User: My target is a bacterial HicB-like antitoxin domain protein: MKRPERYAYPAVFTTDGSGWEVVFPDLENCFTAAESLEEAILEAEGVLEDCLYFREVQKDLIPPPTPLGRLAAPEGGLVQLVVADMPPVRRAWSRKAVKKTLTIPAWMEEELKKRDDVNVSAILQEALQQKLNLRAPVL

The starting design is an antibody Fv: VH: QITLKESGPTLVKPTQTLTLTCTFSGFSSFLDLLLVSWIRQPPGKALEWLASITRYGYKFNNPSLKSRLTVTKDTSKNQVVLTMTNMDPVDTATYYCARAERAFYQENVFDVWGQGTLVTVSS VL: DIQMTQSPSSLSTSVGDRVTITCRASQGVVILLAWYQQKPGKAPKLLIYAADNLESGVASRFSGSGSGTDFTFTISSLQPEDVATYFCQQYYSSPPTFGQGTKLEIK

The two are predicted to dock like this:
């Protein structure tokens, strides 16, 4: 399969001073909103990722992006490219657990045996997410 | 607490134009009214989405009806207006306005509904 | 358009019974499926979104599952107030489309 690693789509950001609305002209039902421009940009990245991921999973047509120069900014607003980096998104939506065989010092194992409230698998996942700069999917 | 209420005529003759108004109140933030939609339900039949409009005026229409539908909004009156031309007896239905919550993904999930208004199309 | 087909079209059962309703999409919708309850003479009420997420304020006896094309709605223990028609809705593709409904009655 030859899915792109990254996509870039123009988004139209519109405001009347009380909040921001974001629409992707090329992607049906791909829009979001936020109270500030900074939040709207972050929400736009998330919604673009999800919209593209769902189309990839369904093997639906992904329309090509409209060139930025063909879009006019609304008054008070802007038009800008939003980038989706897809490998992290595809990994975050994976729910399949993979067994990993690891070793720890014996003294750690003895301390773990004294307790029944420690989830080693969850701790490992959290540490790996931090080390690898990953985040869980937004649902 | 957001409320939505449909208003307009309950009886329309074939070929006439239907105009329905959705009036909303009780909202507390910009995000409470991000997407307002019109949905109809013929007696005993499935719901059918007609059209939606975002707070800032982006419009989405059911392709099967788009030549007959106009959705507009009047923010000063807290209203969204549906206009549907060339009414026919098959258009007899209860017409609802509804709000989609901006929670997840491509938000066309309707969490607040008006009470609905029955529109009968007959001679 | 994505067609939504529900089964059964009607169901009559007893208080306390487990109720299961299925919804099948003509094309995959991932998990972008909602369930609504509609009591006679009233507007629909959202119960479940994203296939299995319970809307705020909805009783825990309601649940949903599934992905792709096949989805299930369950009432774990039927209550008298659950007499209603239940609809599924996909929101993956425009236009969003609804199932024809399942009418639930108590014997």
């Amino acid at each position: 399969m030859k899915r792109p690693e990254r996509y870039a789509y123009p988004a139209v950001f519109t405001t009347d001073g009380s909040g921001w609305e974001v629409v992707f002209p090329d992607l049906e039902n791909c829009f979001t909103a936020a109270e500030s421009l900074e939040e709207a940009i972050l929400e736009a990245e998330g919604v673009l990722e999800d919209c593209l991921y769902f189309r990839e999973v369904q093997k639906d047509l992904i329309p090509p992006p409209t060139p930025l120069g063909r879009l006019a900014a609304p008054e008070g607003g802007l038009v800008q490219l939003v980038v989706a980096d897809m490998p992290p998104v595809r990994r975050a939506w994976s729910r399949k657990a993979v067994k990993k065989t690891l070793t720890i010092p014996a003294w750690m194992e003895e301390e773990l045996k004294k307790r029944d409230d420690v989830n080693v698998s969850a701790i490992l996942q959290e540490a790996l997410q931090q080390k690898l700069n990953l985040r869980a999917p937004v649902l | 607490q957001i409320t939505l209420k449909e208003s307009g005529p309950t009886l329309v003759k074939p070929t006439q134009t239907l105009t329905l108004t959705c009036t909303f109140s009780g909202f507390s933030s910009f995000l409470d009214l991000l997407l307002v939609s019109w949905i109809r339900q013929p007696p005993g039949k499935a719901l059918e989405w007609l059209a939606s409009i975002t707070r800032y005026g982006y419009k989405f229409n059911n392709p099967s009806l788009k030549s007959r539908l106009t959705v507009t909004k009047d923010t000063s009156k807290n209203q969204v207006v549906l206009t549907m031309t060339n009414m026919d007896p098959v258009d007899t239905a209860t017409y609802y306005c509804a709000r989609a919550e901006r929670a997840f993904y491509q938000e066309n999930v309707f969490d607040v509904w008006g009470q609905g208004t029955l529109v009968t199309v007959s001679s | 358009d994505i067609q939504m087909t529900q089964s059964p079209s009607s169901l009559s059962t007893s208080v306390g019974d487990r109720v299961t309703i299925t919804c099948r999409a003509s094309q995959g919708v991932v998990i972008l499926l909602a369930w609504y309850q509609q009591k006679p003479g009233k507007a629909p009420k959202l119960l479940i979104y994203a296939a299995d997420n319970l809307e705020s304020g909805v009783a825990s006896r309601f649940s949903g599952s599934g992905s792709g094309t096949d989805f299930t709605f369950t009432i774990s223990s039927l209550q008298p107030e659950d007499v209603a028609t239940y609809f599924c809705q996909q929101y993956y593709s425009s236009p969003p489309t609804f199932g024809q409904g399942t009418k639930l009655e108590i014997k």

How does it sit on the target?

Model: The structures and binding outcomes here are all computed predictions, not measurements. Numbering runs sequentially along each chain.

The first two heavy-chain loops cover the target's strands around Thr14, Glu21 and Phe31, while CDR-H3 reaches the acidic helix residues Glu43 and Asp50. The light chain meets target Phe54 and Gln58 on a helix, and Glu28 and Asp60 in loops.

User: Suppose we make heavy-chain Tyr56Leu. Would that be an upgrade for binding?

Model: This CDR-H2 tyrosine lies against target Thr14 to Asp16 and Gly19 to Glu21, hydrogen-bonding to Asp16 and Gly19. The swap is a large predicted upgrade, and this mutant becomes the current lead. Leucine gives up those bonds but still touches target Thr14 to Asp16 and Glu21, and its backbone bonds to Glu21. A smaller side chain may settle better against these strands.

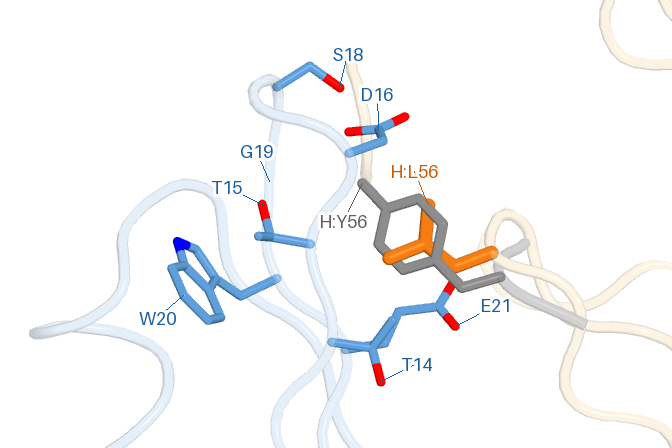
Heavy-chain Tyr56Leu near target Thr14, Asp16 and Glu21, with the old side chain gray, the new one orange and target residues blue. These views use one predicted model apiece and draw its polar contacts as dashes; the text follows the consensus of the predictions, so the two can differ.

User: Does heavy-chain Arg102Lys with Phe104Arg weaken or strengthen the grip?

Model: Neither CDR-H3 residue has a steady target contact in the current lead. The pair strengthens the predicted grip, and both swaps carry forward. Lys102 touches target Ala33 and forms a salt bridge with Glu43, while Arg104 touches target Gly46 and pairs with Asp50. Positive charges plausibly suit this acidic helix, though neither swap can take the credit alone.

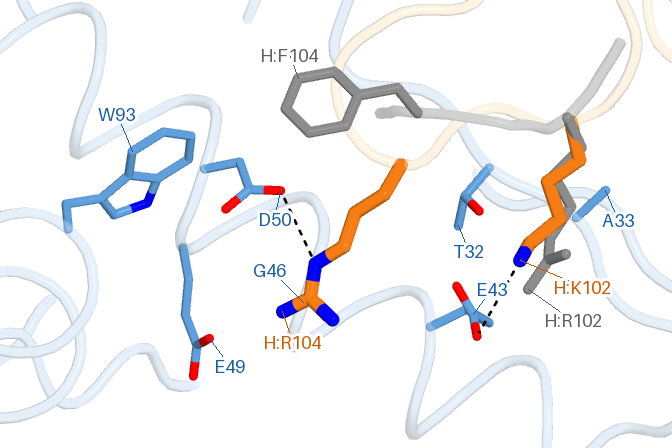
Heavy-chain Arg102Lys and Phe104Arg near target Glu43, Gly46 and Asp50.

User: Would light-chain Leu32Gln with Ser94Asp compromise the hold?

Model: Leu32 rests on target Phe54, and Ser94 on target Glu28. Yes, the predicted hold suffers, so the current lead stays. Gln32 still meets target Phe54, while Asp94 touches target Asn29 and puts its negative charge beside Glu28. Charge repulsion, a polar group against an aromatic ring, or both could be responsible.

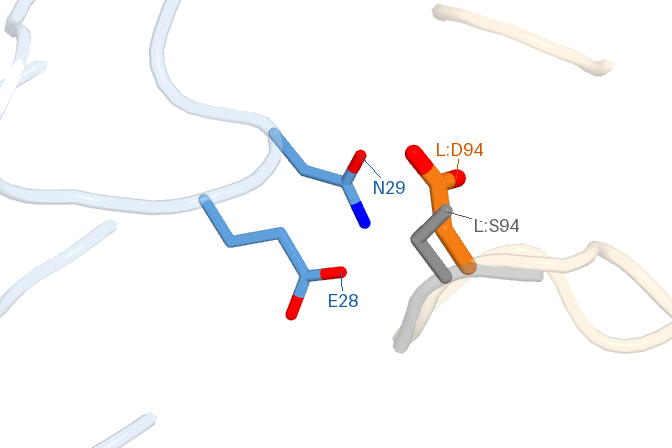
Light-chain Ser94Asp beside target Glu28 and Asn29.

User: Would heavy-chain Tyr58Phe plus Arg104His be an upgrade?

Model: Tyr58 touches target Thr14 and Val23, hydrogen-bonding to the threonine, and Arg104 meets target Gly46 and Asp50. No, the prediction is more of a wash, and neither is kept. Phe58 retains the packing without the hydrogen bond, and His104 has no steady contact. Both the hydroxyl and the salt bridge look dispensable.

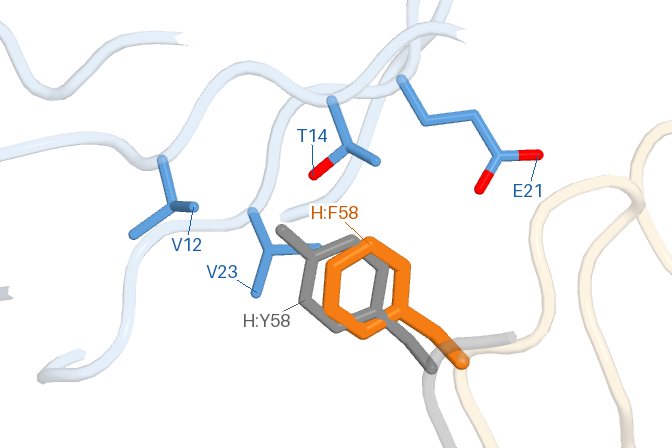
Heavy-chain Tyr58Phe beside target Thr14 and Val23.

User: Do heavy-chain Leu56Phe and Asn108Thr weaken or strengthen the grip?

Model: Leu56 lies on target Thr14 to Asp16 and Glu21, while Asn108 only grazes target Asn29. They weaken the modelled grip and are dropped. Phe56 reaches target Gly19 and Trp20 as well, and Thr108 remains peripheral. The ring may fit less comfortably, but this pair cannot separate the two effects.

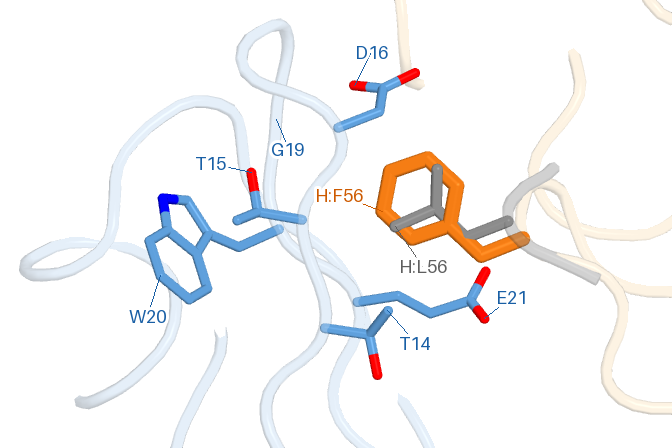
Heavy-chain Leu56Phe near target Gly19, Trp20 and Glu21.

User: Would heavy-chain Leu56Phe alone compromise the hold?

Model: It replaces the same leucine, whose backbone bonds to target Glu21. Yes, the hold is predicted to loosen, so leucine stays. Phenylalanine keeps that bond and again adds target Gly19 and Trp20, but heavy-chain Phe30 loses target Glu21 and heavy-chain Tyr58 loses its bond to target Thr14. The ring seems to unsettle its neighbours.

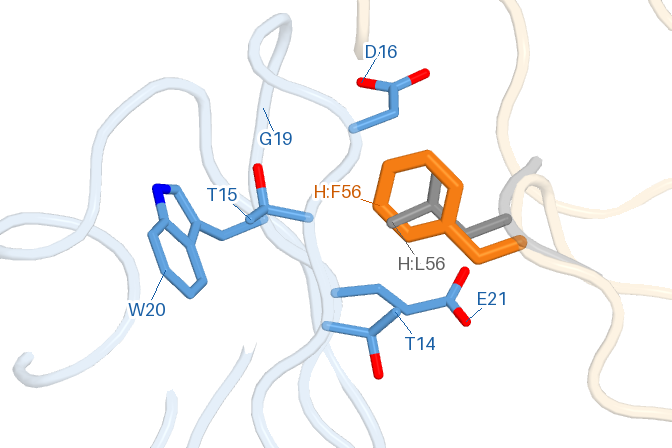
Heavy-chain Leu56Phe among target Thr14, Asp16, Trp20 and Glu21.

User: Suppose we reverse a charge with heavy-chain Arg104Glu. Is that an upgrade?

Model: Arg104 touches target Gly46 and pairs with Asp50. No, computed binding is about level, and arginine stays. Glutamate makes no steady contact, so it may simply avoid the acidic helix. Positive charge here appears optional.

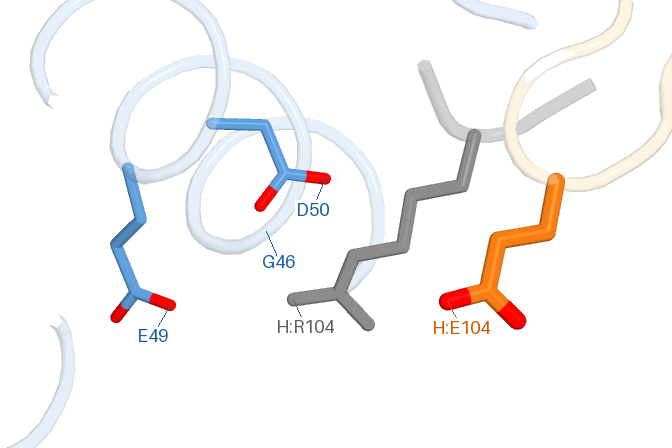
Heavy-chain Arg104Glu near target Gly46, Glu49 and Asp50.

User: Does going back with heavy-chain Leu56Tyr weaken or strengthen the grip?

Model: Leucine has its packing along target Thr14 to Asp16 and its backbone bond to Glu21. The reversal weakens the predicted grip and is not kept. Tyrosine regains hydrogen bonds to target Asp16 and Gly19 but loses the one to Glu21, and heavy-chain Phe30 leaves target Ser18 and Glu21. Both aromatic residues touch more of the target than leucine yet fare worse, suggesting that fit matters more than reach.

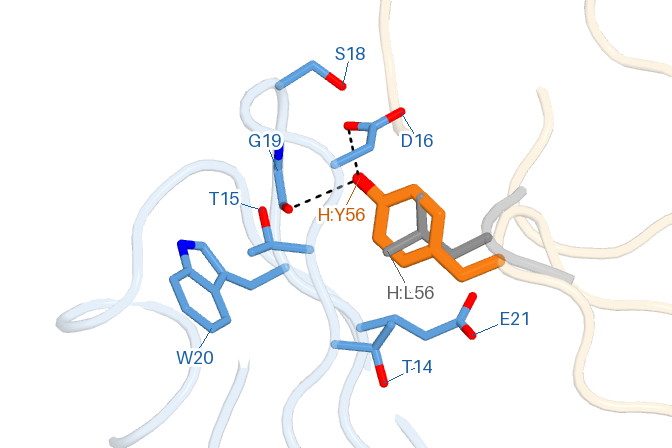
Heavy-chain Leu56Tyr near target Asp16, Gly19 and Glu21.

User: Would heavy-chain Tyr58Trp compromise the hold?

Model: The tyrosine bonds to target Thr14 and leans on Val23. Probably not, since the predicted hold stays about the same, as does the current lead. Tryptophan keeps target Val23 and trades Thr14 for Val12, so there seems to be room for a larger ring.

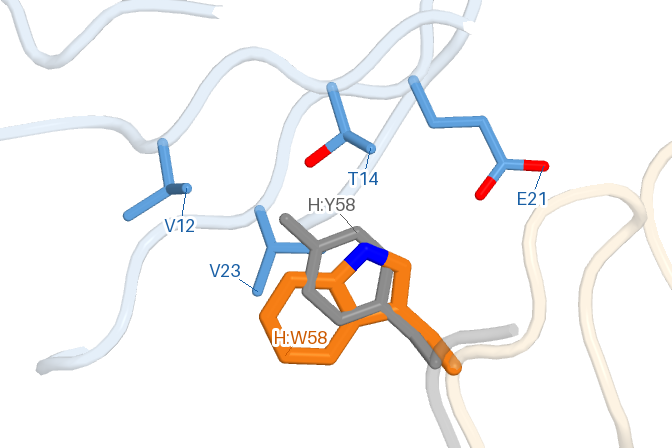
Heavy-chain Tyr58Trp beside target Val12, Thr14 and Val23.

User: Would heavy-chain Glu107Tyr be an upgrade?

Model: This CDR-H3 glutamate rests against target Phe31. No, it is a predicted wash and is not carried forward. Tyrosine meets the same residue, and pairing two rings brings no evident benefit.

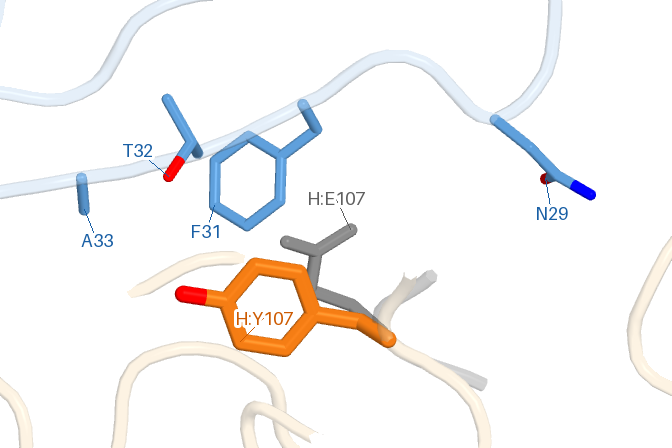
Heavy-chain Glu107Tyr near target Phe31 and Ala33.

User: Does heavy-chain Tyr105Ser weaken or strengthen the grip?

Model: Tyr105 lies against target Asp50, Phe54 and Trp93. The modelled grip is essentially unchanged, and the current lead stands. Serine only brushes target Asn29, Phe31, Val47 and Cys51, and heavy-chain Lys102 loses its salt bridge to target Glu43. The contacts do not explain why these losses are tolerated.

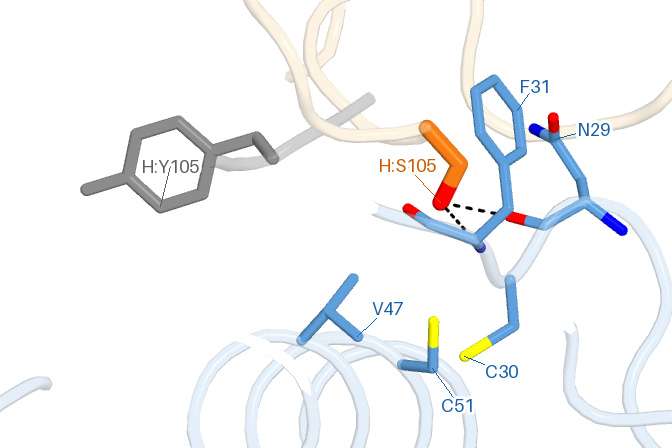
Heavy-chain Tyr105Ser near target Asn29, Phe31, Val47 and Cys51, with the old binder overlaid on the new pose.

User: Would heavy-chain Tyr105Phe with light-chain Ile31Gln compromise the hold?

Model: Both old residues touch target Trp93, and the tyrosine also meets Asp50 and Phe54. Yes, the computed hold weakens, and both swaps are dropped. Phe105 only skims target Asn29 and Phe31, Gln31 has no steady contact, and the salt bridge to target Glu43 disappears again. Since serine is tolerated at heavy-chain 105, losing the isoleucine, or both contacts with Trp93 together, may be the cause.

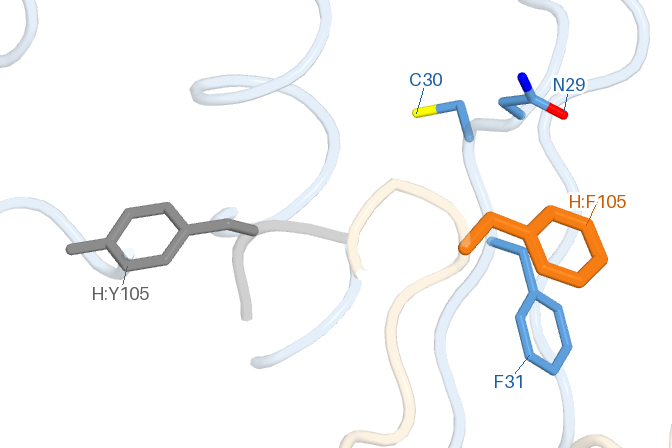
Heavy-chain Tyr105Phe near target Asn29 and Phe31, with the old binder overlaid on the new pose.

User: Suppose we combine heavy-chain Arg55Ala and light-chain Ser94Tyr. Is that an upgrade?

Model: Arg55 bonds through its backbone to target Glu21, and Ser94 touches target Glu28. No, predicted binding is much the same, so this mutant is set aside. Alanine keeps the backbone bond, which needs no long side chain. Tyr94 spans target Glu28 and Asn29, and the light-chain framework picks up target Lys99 and Thr101, without a net gain.

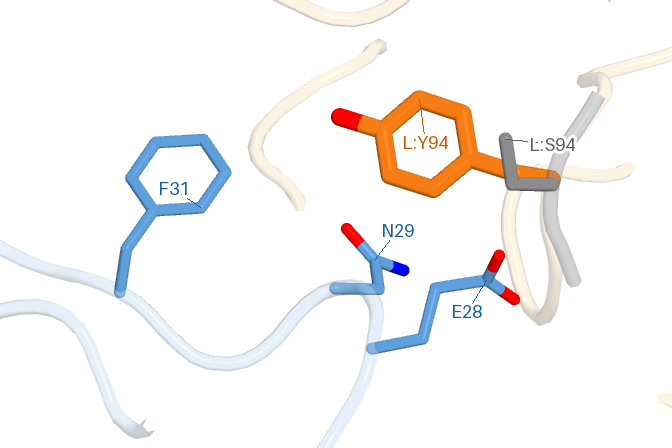
Light-chain Ser94Tyr beside target Glu28, Asn29 and Phe31.

User: Do heavy-chain Phe30Thr and light-chain Val30Ser weaken or strengthen the grip?

Model: The phenylalanine covers target Ser18 to Glu21, and the valine meets target Phe54 and Gln58. The expected grip hardly changes, and neither swap is kept. Threonine only grazes target Ser18 and Glu35, while serine retains valine's partners and adds a backbone bond to Gln58. Gains and losses may cancel.

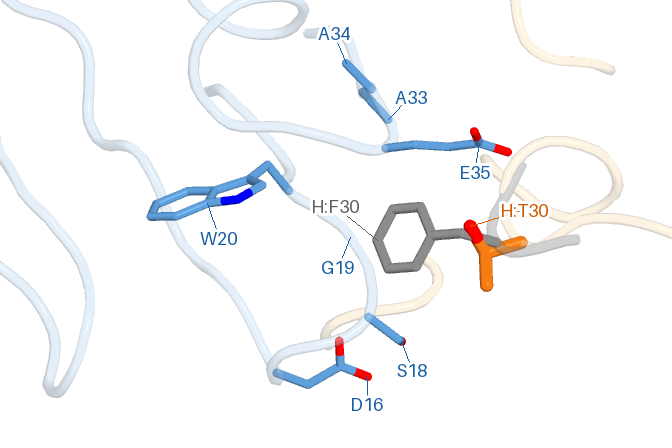
Heavy-chain Phe30Thr near target Ser18, Trp20 and Glu35.

User: Would light-chain Ser94Tyr with Pro96Leu compromise the hold?

Model: In CDR-L3, Ser94 touches target Glu28, while Pro96 has no steady target contact. No, the hold is predicted to tighten, and this mutant becomes the current lead. Tyr94 again spans target Glu28 and Asn29, and Leu96 makes no steady contact either. Replacing proline might let the loop seat tyrosine better, but neither swap appears alone, so the credit belongs to the pair.

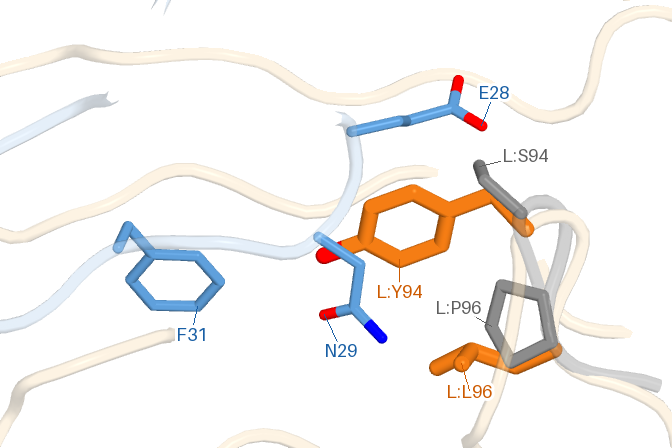
Light-chain Ser94Tyr and Pro96Leu with target Glu28, Asn29 and Phe31.

User: Would heavy-chain Ser29Asn plus Leu31Ile be an upgrade?

Model: In CDR-H1, Ser29 brushes target Glu35, and Leu31 lies along target Ala33 to Glu35. No, the prediction is a wash, and the current lead stays. Asparagine remains at the fringe and isoleucine keeps both target alanines, so the hydrophobic packing is probably similar.

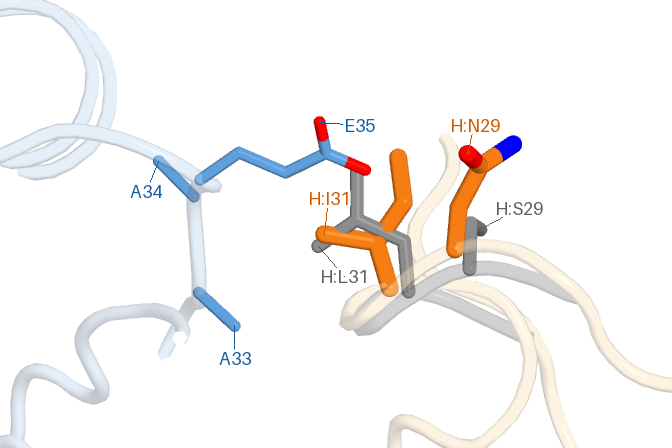
Heavy-chain Ser29Asn and Leu31Ile near target Ala33, Ala34 and Glu35.

User: Do heavy-chain Tyr58Leu and light-chain Gly28Tyr weaken or strengthen the grip?

Model: Tyr58 contacts target Thr14 and Val23, and Gly28 bonds through its backbone to target Gln58. They greatly weaken the predicted grip and are dropped. Leu58 trades target Thr14 for Phe31, where heavy-chain Leu35 and Glu107 lose contact. Tyr28 keeps the backbone bond and leans on target Gln58, which light-chain Val30 no longer touches. Either swap could be displacing its neighbours.

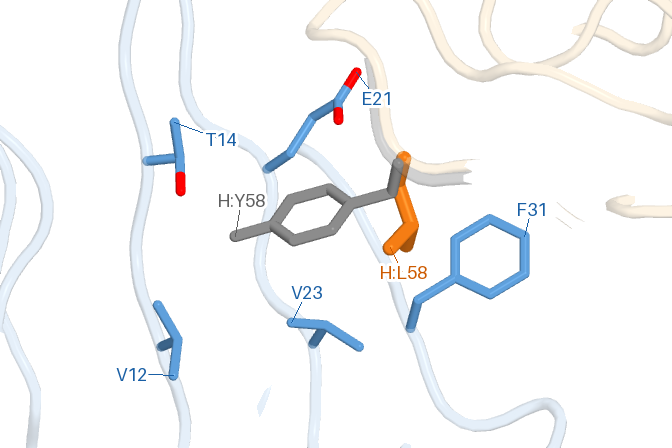
Heavy-chain Tyr58Leu near target Thr14, Val23 and Phe31.

User: Which design ranks highest, and what does this target want?

Model: The best carries heavy-chain Tyr56Leu, Arg102Lys and Phe104Arg with light-chain Ser94Tyr and Pro96Leu, and its predicted binding is far better than the starting design's: VH: QITLKESGPTLVKPTQTLTLTCTFSGFSSFLDLLLVSWIRQPPGKALEWLASITRLGYKFNNPSLKSRLTVTKDTSKNQVVLTMTNMDPVDTATYYCARAEKARYQENVFDVWGQGTLVTVSS VL: DIQMTQSPSSLSTSVGDRVTITCRASQGVVILLAWYQQKPGKAPKLLIYAADNLESGVASRFSGSGSGTDFTFTISSLQPEDVATYFCQQYYSYPLTFGQGTKLEIK

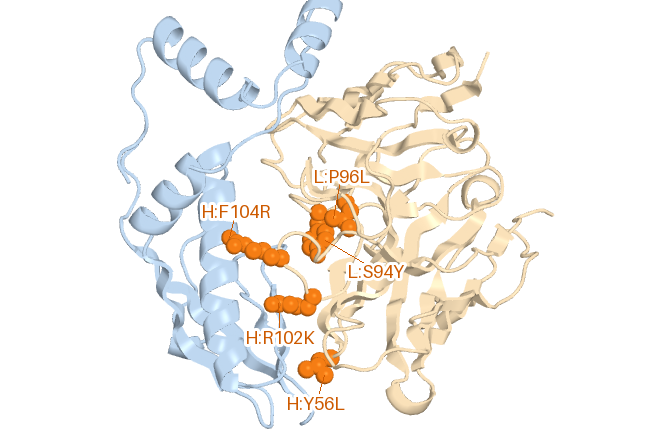
The whole final complex, with the target pale blue, the binder pale orange and side chains that differ from the start as orange spheres.

On the target's strands, the predictions most clearly favor leucine over phenylalanine or tyrosine at heavy-chain 56, within a loop that hydrogen-bonds to target Glu21. Heavy-chain 58 accepts tyrosine, phenylalanine or tryptophan against target Val23, while hydrophobic heavy-chain Leu34, Leu35 and Phe60 cover target Phe31.

At the acidic helix, they favor heavy-chain Lys102 and Arg104 over the starting pair, although neither salt bridge appears essential. Light-chain Val30, Leu32 and Tyr92 surround target Phe54, and light-chain Tyr94, beside target Glu28 and Asn29, is favored together with Leu96.

Paired swaps give less certain warnings. The predictions lean against an acid at light-chain 94, glutamine at light-chain 31 or 32, a bulky residue at light-chain 28, and losing the ring at heavy-chain 58.